Side-chain changes in a nanobody against phosphoribosyl-AMP cyclohydrolase

A binder for this site had to cover exposed aromatic and aliphatic side chains while accommodating the charged groups right beside them. Burying nonpolar surface is generally favorable, but taking water away from a charge is costly unless a partner replaces it. The site belonged to phosphoribosyl-AMP cyclohydrolase from a Calditrichota bacterium, where a helix bearing a tryptophan, an arginine and two glutamates lay alongside several strands. All structures and outcomes described here were predicted by computation, and none came from an experiment.

Target sequence: MSFLRKKKHGSNGHGARQGSGEFVLDDEHQVVLNSRGLVPVVLQDIISDEVLHLGYMDRWALNSTLEEKTVYYYRRSSGRLEKFGEKKGLEYEVKSIKLDRSRRSILMKVLSRDESTVIESSFIHEIEVLTER

Starting nanobody (VHH, 117 residues): QVQLVESGGGLVQSGDSLRLSCTASGRSISKLMVGWYRQAPGKRRELVADITRSGITSYADSVKGRFTISRDNTKDTVYLQMNSLKPEDTAVYYCNAFEISKLEPYWGKGTQVTVSS

Here is the predicted structure of the unmutated complex.
């Protein structure tokens, strides 16, 4: 059973709540962090358009990513910042950044600095969807 | 070892101004992202403002237009100018610093700001 709940948007667009807030990306753009101070980020390979990962950034991961143009993530399981792909010896250069309409999620197009053929999506468990006839 | 020392807190009246200072030792502040957080009794610690190494600033909605964060790298100090203070601004204010090469935030011990009506 799925239930679509229509939520009245009564806020005036402030965005900051209990450990949340805005992080300014540049003079014209900001992102809204959730109540834990995080924003979800989708990484997409700029060459293949493959979605590589969905992760989270706090304000320190955002700062690190923007200053070095290299993807850093907040790893929820360890509570620490990590460079994305570091365990596999990979670095991902940020080539473009887009926000969703509400500025609560980020799409980053990235380019691996290693041109090896070992570029993997973290979306590896395929579930068969019954397509119509 | 980075140490952060906050100063400038105190008791003031509604409508007054205060300037908080956060001075770093053990590391040049030019290499740090610095932020001010606050925590009122019974509430979660919340971001007030931060400033990146390049000078990009972010503010909580509740303080926009009233508070200004700035940095003076020659004094290894970050300031929070707080204007038009309200009783709801009463909290302990903490300085936070972050350096990319360490991947580790540092916290000061905090300074109390109390705004009476």
């Amino acid at each position: 059973m799925s239930f679509l709940r229509k939520k009245k948007h009564g806020s005036n667009g402030h965005g900051a709540r209990q450990g949340s807030g805005e992080f300014v990306l540049d003079d014209e753009h900001q992102v809204v962090l959730n109540s834990r101070g995080l924003v979800p980020v989708v990484l997409q390979d700029i060459i293949s358009d493959e979605v590589l990962h969905l992760g989270y950034m706090d304000r320190w991961a955002l700062n690190s990513t923007l200053e070095e143009k290299t993807v850093y993530y907040y790893r929820r399981s360890s509570g620490r910042l990590e460079k994305f792909g570091e365990k596999k010896g990979l670095e991902y250069e940020v080539k473009s950044i887009k926000l969703d309409r509400s500025r609560r999620s980020i799409l980053m197009k990235v380019l691996s600095r290693d041109e090896s053929t070992v570029i993997e999506s973290s979306f590896i468990h395929e579930i068969e969807v019954l397509t119509e006839r | 070892q980075v140490q952060l020392v906050e100063s400038g807190g105190g008791l003031v009246q509604s409508g007054d101004s205060l300037r908080l200072s956060c001075t770093a030792s053990g590391r040049s502040i030019s290499k740090l992202m610095v932020g001010w957080y606050r925590q009122a009794p019974g509430k979660r610690r919340e971001l007030v403002a931060d400033i990146t190494r390049s000078g990009i600033t972010s503010y909580a909605d509740s303080v926009k237009g009233r508070f200004t964060i700035s940095r003076d790298n020659t004094k290894d100090t970050v300031y929070l100018q707080m204007n038009s203070l309200k009783p709801e601004d009463t909290a302990v204010y903490y300085c936070n610093a972050f350096e990319i090469s360490k991947l580790e935030p540092y916290w000061g011990k905090g300074t109390q700001v109390t705004v009476s009506s």

Residues were numbered sequentially along each chain, with no antibody scheme. At the start, the binder's N96, F98, P105 and W107 gathered around target W60, and its I100 and L103 extended the CDR3 contact along the helix and onto nearby strands. Binder D50, R53 and K64 formed salt bridges with target R59, E67 and E22, respectively. Each round changed the best design so far, called the reference, and was judged against it.

Round 1 made the changes D50N/R53K in CDR2, and the predicted grip on the target was far looser than before. Asparagine removed the charge that had paired with target R59, while lysine kept a positive charge for target E67 but gave up arginine's broad guanidinium group. The variant could not be placed reliably on the target, so weakened salt bridges were only a plausible explanation. The starting design remained the reference.

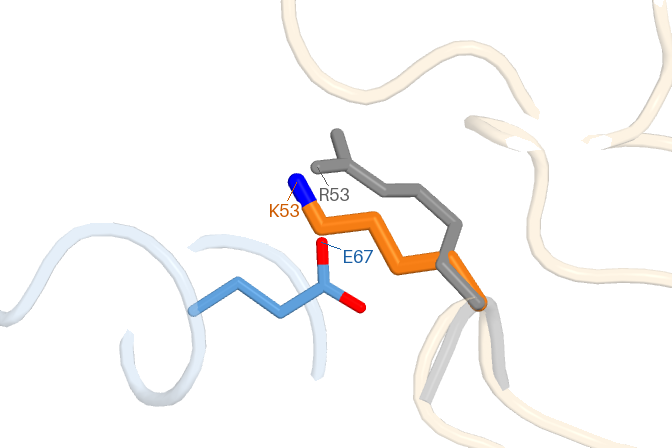
R53K near target E67, with the variant laid onto the earlier pose, the old side chain in gray, the new one in orange and the target in blue. Dashes in these pictures mark polar contacts in a single prediction; the text goes by what most predictions agree on, which may be fewer bonds.

In round 2, following D50P/T57A/I100L, computed affinity fell steeply. Binder D50 had paired with target R59, T57 had grazed target V24, and I100 had rested against S64, E67 and E68 on the target helix. No dependable pose emerged. Proline could not form the salt bridge and may also have strained the backbone, though its effect was not isolated. The changes were dropped.

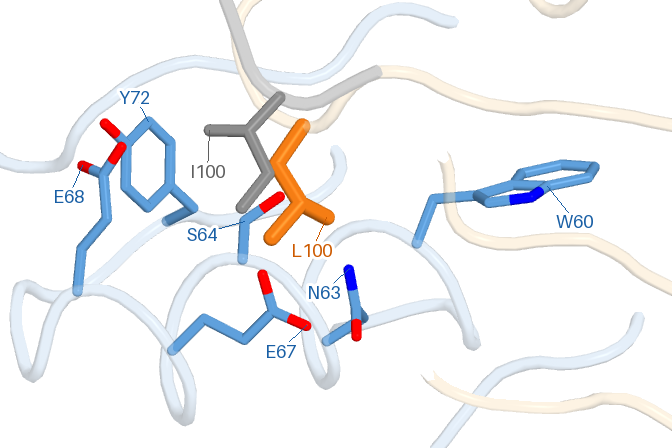
I100L overlaid on the earlier pose, among target W60, N63, S64, E67, E68 and Y72.

Round 3 assessed D50V/F98Y/P105S, whose predicted binding was weaker than that of the reference. Valine offered no charge to target R59. In CDR3, tyrosine added a hydroxyl to a ring that had lain against target W60 and L81, and serine replaced a proline that had also covered W60. Added polarity may have suited this patch poorly, but the new binding geometry was uncertain. The reference stood.

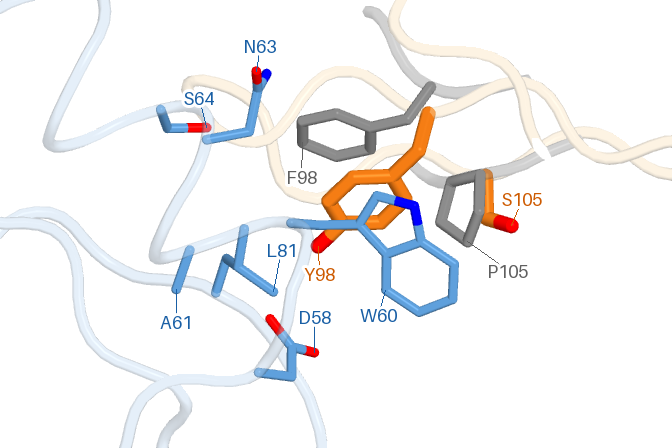
F98Y/P105S overlaid on the earlier pose, near target W60, N63, S64 and L81.

Round 4 brought V34L/I56L, predicted to bind far more tightly than the reference. Binder position 34, in CDR1, had no steady target contact before or after. In CDR2, I56 had pressed against target V24, whereas L56 lightly brushed the target from V24 through D27. Leucine branches farther from the backbone and may have fitted this strand better, or L34 may have helped from within the nanobody. Such light contacts did not explain the size of the gain. This variant became the reference.

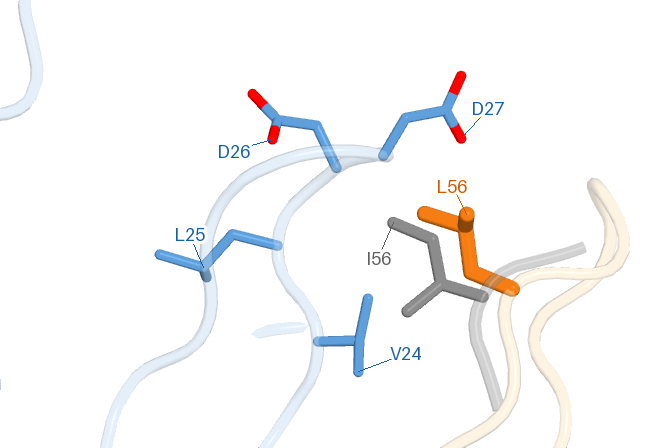
I56L beside target V24, L25, D26 and D27.

In round 5, M33L/T57I/I100H was expected to bind less avidly than the reference. Binder M33, in CDR1, had reached target F23 and N63, but the shorter leucine met only N63. Binder position 57 still just skimmed target V24. H100 gained hydrogen bonds to target S64 and E68 and contact with Y72, while losing the contact I100 had made with E67. The lost packing may have outweighed the new bonds in this setting, and the set was not kept.

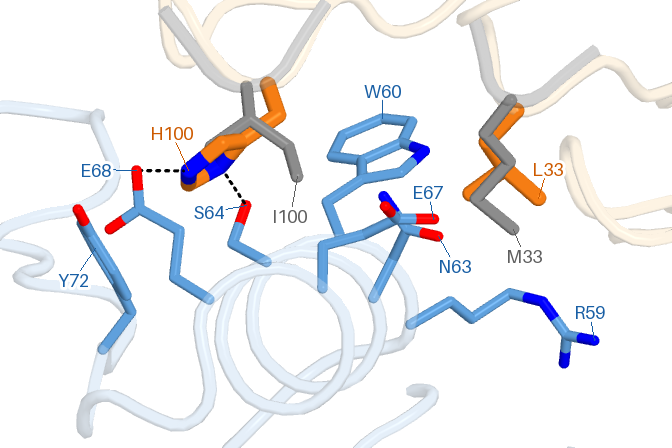
M33L/I100H with target R59, W60, N63, S64, E67, E68 and Y72.

Round 6 tried Y59R/F98I/P105W, and the modelled grip was much looser than before. Binder Y59, in CDR2, had only glanced off target E22, whereas F98 and P105 had both sat against target W60. Removing an aromatic ring at one position and adding a bulky one at the other may have spoiled the fit around that tryptophan, although there was no trustworthy pose to confirm it. The reference was unchanged.

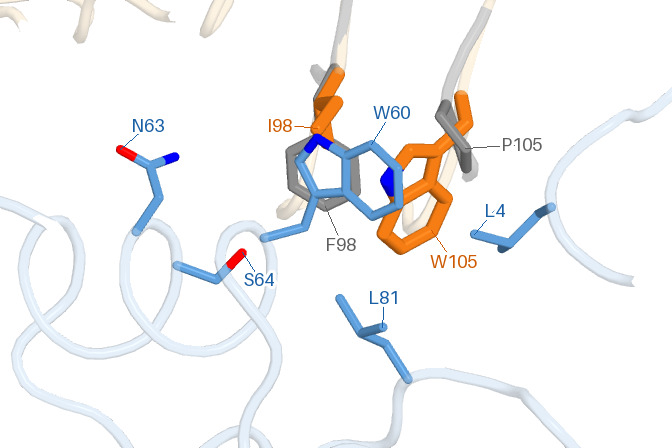
F98I/P105W overlaid on the earlier pose, near target W60, N63, S64 and L81.

With D50Q/S58N in round 7, predicted affinity decreased sharply. The binder adopted a different pose, in which Q50 hydrogen-bonded to target N63 and the salt bridge to target R59 was gone. Binder N58 kept serine's hydrogen bond to the backbone of target V24 and added packing against F23 and V24. These CDR2 contacts apparently could not make up for the lost ion pair and altered pose. Neither change was retained.

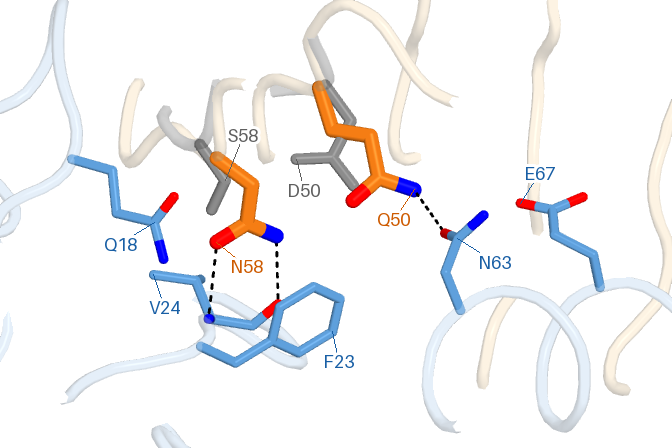
D50Q/S58N with target F23, V24, N63 and E67, the old binder laid onto the new pose.

Round 8 examined F98N/L103D/P105G, and its computed binding was far weaker than the reference's. These CDR3 residues had covered target W60, L81 and Y72. An amide, a carboxylate and a glycine offered little nonpolar surface in their place, which probably undermined the hydrophobic contact. No reliable complex was obtained, and the variant was set aside.

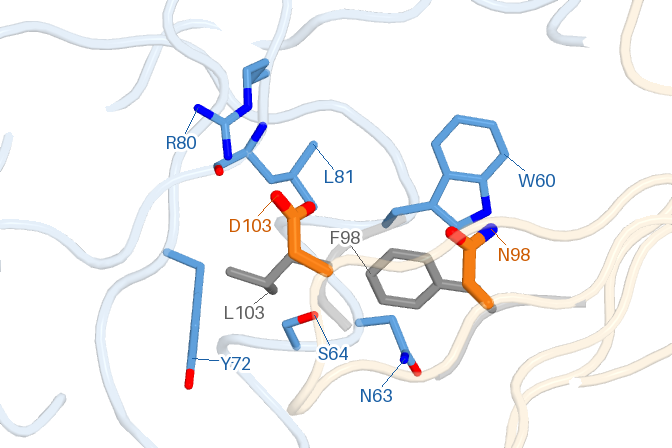
F98N/L103D overlaid on the earlier pose, near target W60, Y72, R80 and L81.

Round 9 brought D50E/T57V, predicted to bind far more loosely than the reference. Binder E50 preserved the salt bridge with target R59 and also lay against target F23, while V57 remained at the fringe of target V24. However, the pose shifted and binder M33 lost its contact with F23. This suggested that side-chain length mattered at position 50 as well as charge, although T57V could have contributed. The reference stayed in place.

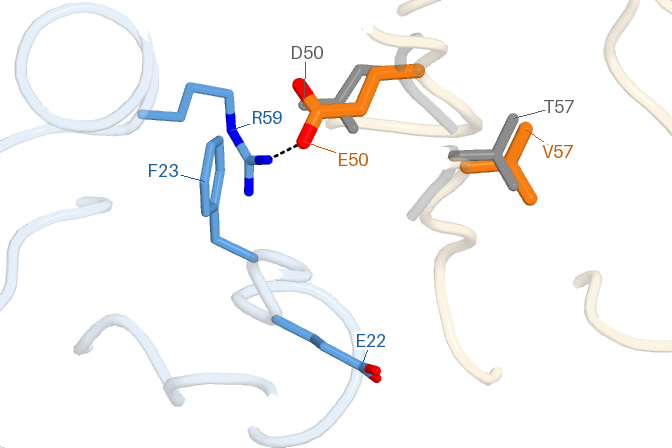
D50E/T57V beside target E22, F23 and R59.

In round 10, D50L/F98I/I100V was expected to bind much less avidly than the reference. The changes removed the charged partner of target R59, took the aromatic ring away from target W60 and L81, and shortened the side chain facing target S64, E67 and E68. Any of these could have hurt, and the pose was too uncertain to tell them apart. None was carried forward.

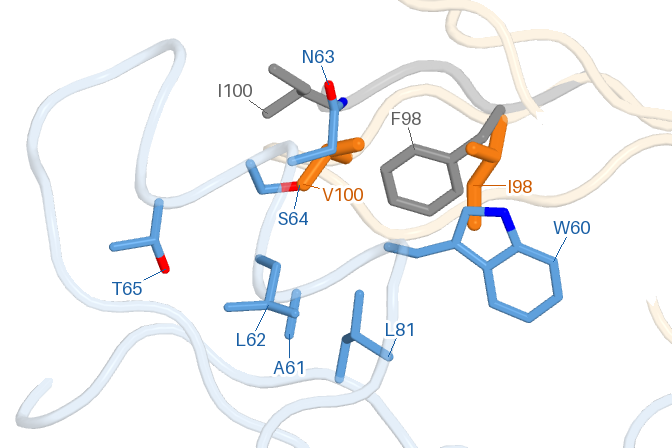
F98I/I100V overlaid on the earlier pose, with target W60 through T65 and L81.

Round 11 made K31S/S54L/I100H, and the predicted grip was tighter than before. Binder position 31, in CDR1, had no steady target contact in either form, and position 54, in CDR2, lost a faint touch on target E67. H100 kept isoleucine's packing against target S64, E67 and E68, adding a backbone hydrogen bond with S64 and a hydrogen bond to E68. The pose shifted, bringing binder M33 onto target W60 and binder F98 onto target N63. A ring able both to pack and to hydrogen-bond seemed suited to this polar helix, but H100 had also appeared in the unsuccessful round 5 variant, so any benefit probably depended on its companions. This design became the reference.

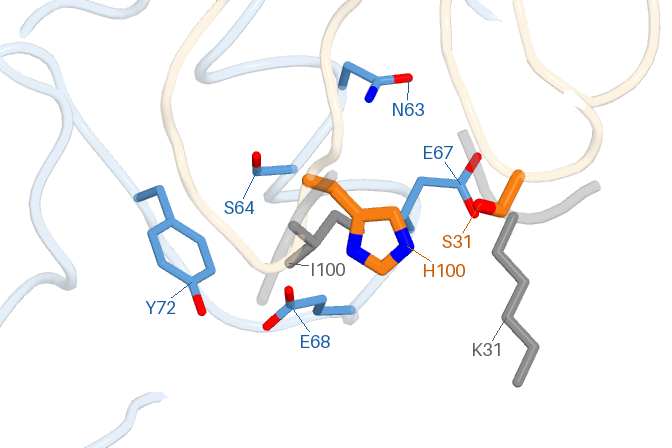
K31S/I100H with target N63, S64, E67, E68 and Y72.

Following M33L/T57I/E104T in round 12, computed affinity increased. Binder L33 kept contact with target N63 but gave up F23 and W60, and I57 still only grazed target V24. In CDR3, T104 lost the salt bridge that E104 had made with target R80. As the pose shifted, binder S101 gained a backbone hydrogen bond to target E68, and binder Y37 left target W60. These contacts, mostly losses, did not readily explain the gain. M33L/T57I had also been part of round 5, again pointing to context. All three changes entered the reference.

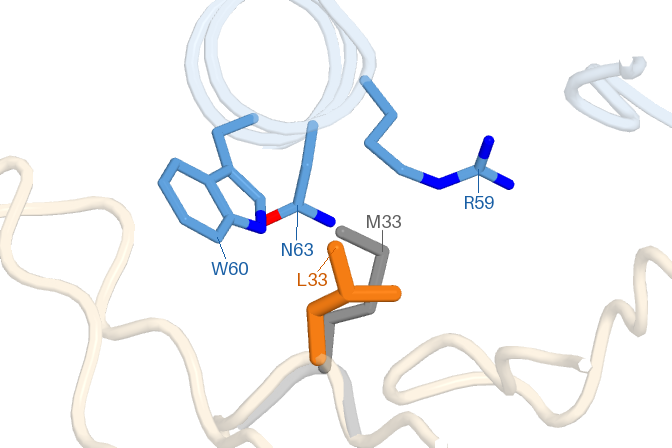
M33L near target R59, W60 and N63, the old binder laid onto the new pose.

Round 13 assessed L56V/Y59F/N96S, whose modelled binding was far weaker than that of the reference. By then binder L56 rested against target V24 and D26, while binder Y59 and N96 made only marginal contact with target E22 and W60, respectively. Valine may have been too short to replace leucine, but without a credible pose the cause remained open. The changes were discarded.

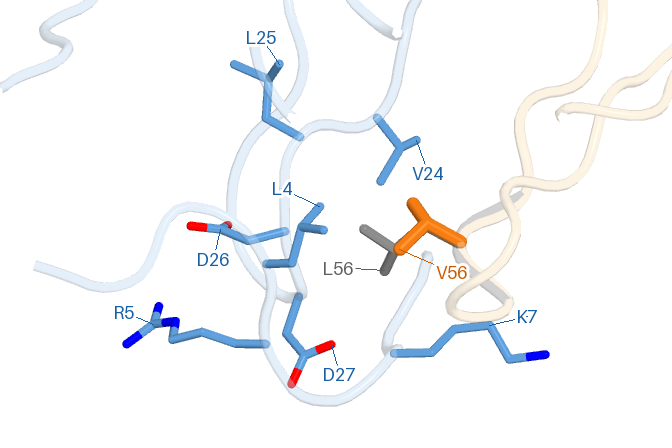
L56V overlaid on the earlier pose, near target V24, L25, D26 and D27.

Round 14 brought L33M/L54R/L56F, predicted to bind more loosely than the reference. Binder M33 regained target F23 and W60, R54 formed a salt bridge with target E67, and F56 spread over target V24 through D27. The pose shifted, giving binder N96 a hydrogen bond to target W60 but costing binder H100 its packing against target E68. That loss may have mattered, though the otherwise richer contacts did not account for the result. The reference was kept.

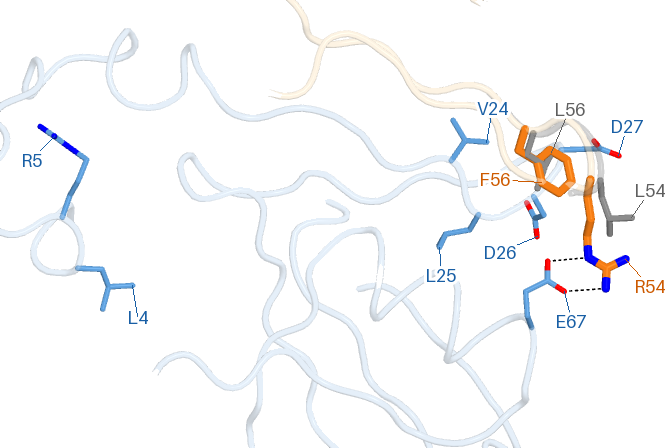
L54R/L56F with target V24, L25, D26, D27 and E67.

In round 15, G55I/I57W/F98H was expected to bind far less avidly than the reference. In CDR2, binder G55 had made no lasting target contact and I57 had only skimmed target V24, while F98 in CDR3 had nestled against target W60, N63 and L81. The smaller, more polar histidine may have covered that patch poorly, and two bulkier residues may have distorted CDR2. The pose was too doubtful to test either idea, and the reference held.

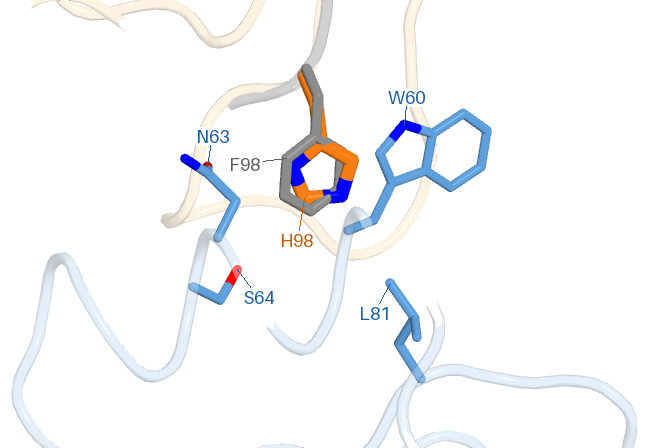
F98H overlaid on the earlier pose, near target W60, N63, S64 and L81.

Round 16 made R53K/G55S/L56H, and the predicted grip was far looser than before. Little changed around CDR2: K53 kept the salt bridge with target E67, S55 made no steady contact, and H56 still lay against target V24 and D26. Yet the pose shifted, binder F98 left target N63, and the backbone hydrogen bonds linking binder H100 and S101 to target S64 and E68 disappeared. The CDR2 changes seemed to have unseated part of CDR3, and they were not adopted.

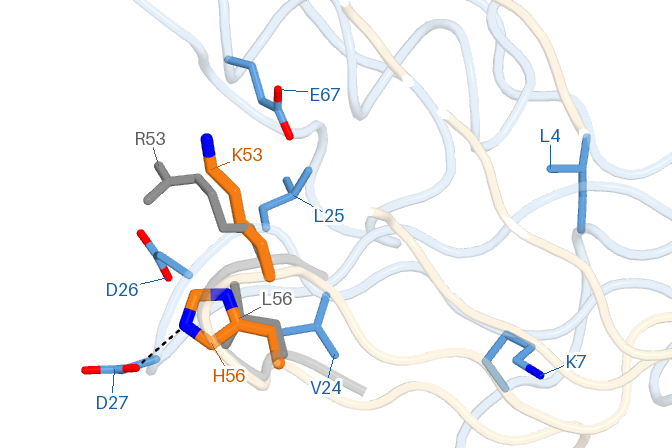
R53K/L56H with target V24, L25, D26, D27 and E67.

The best design overall came from round 12 and carried K31S/M33L/V34L/S54L/I56L/T57I/I100H/E104T. It was predicted to bind far more tightly than the starting nanobody, with a confidently modelled interface.

Final nanobody: QVQLVESGGGLVQSGDSLRLSCTASGRSISSLLLGWYRQAPGKRRELVADITRLGLISYADSVKGRFTISRDNTKDTVYLQMNSLKPEDTAVYYCNAFEHSKLTPYWGKGTQVTVSS

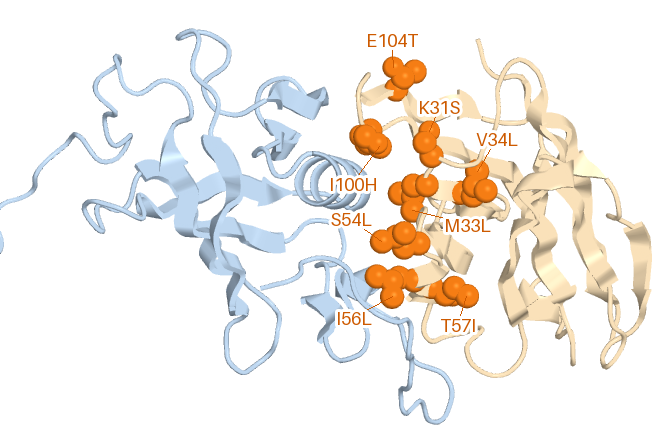
The whole final complex, with the target in pale blue, the binder in pale orange and the side chains that differ from the start as orange spheres.

Taken together, the predictions favored a nonpolar cover for target W60, Y72 and L81, supplied by binder F98, L103, P105 and W107. Beside it they favored matched charges of particular shapes: a short aspartate at binder position 50 for target R59, and an arginine at 53 for target E67. Binder L47 against target R59 and binder K64 opposite target E22 completed this arrangement but were never varied. Along the target strand at V24, the preferred binder residues were leucine at 56 and a hydrogen-bonding serine at 58. On the polar part of the helix, histidine at binder position 100 and leucine at 33 were favored only in certain combinations.

The predictions disfavored every variant that replaced binder D50, F98 or P105, as well as those with lysine at 53, aspartate at 103, or valine, phenylalanine or histidine at 56. Because changes always came in groups, these were patterns and could not be assigned to single residues. Keeping a charge or adding a local contact was not enough to preserve predicted affinity, which seemed to depend on CDR2 and CDR3 both staying seated on the target.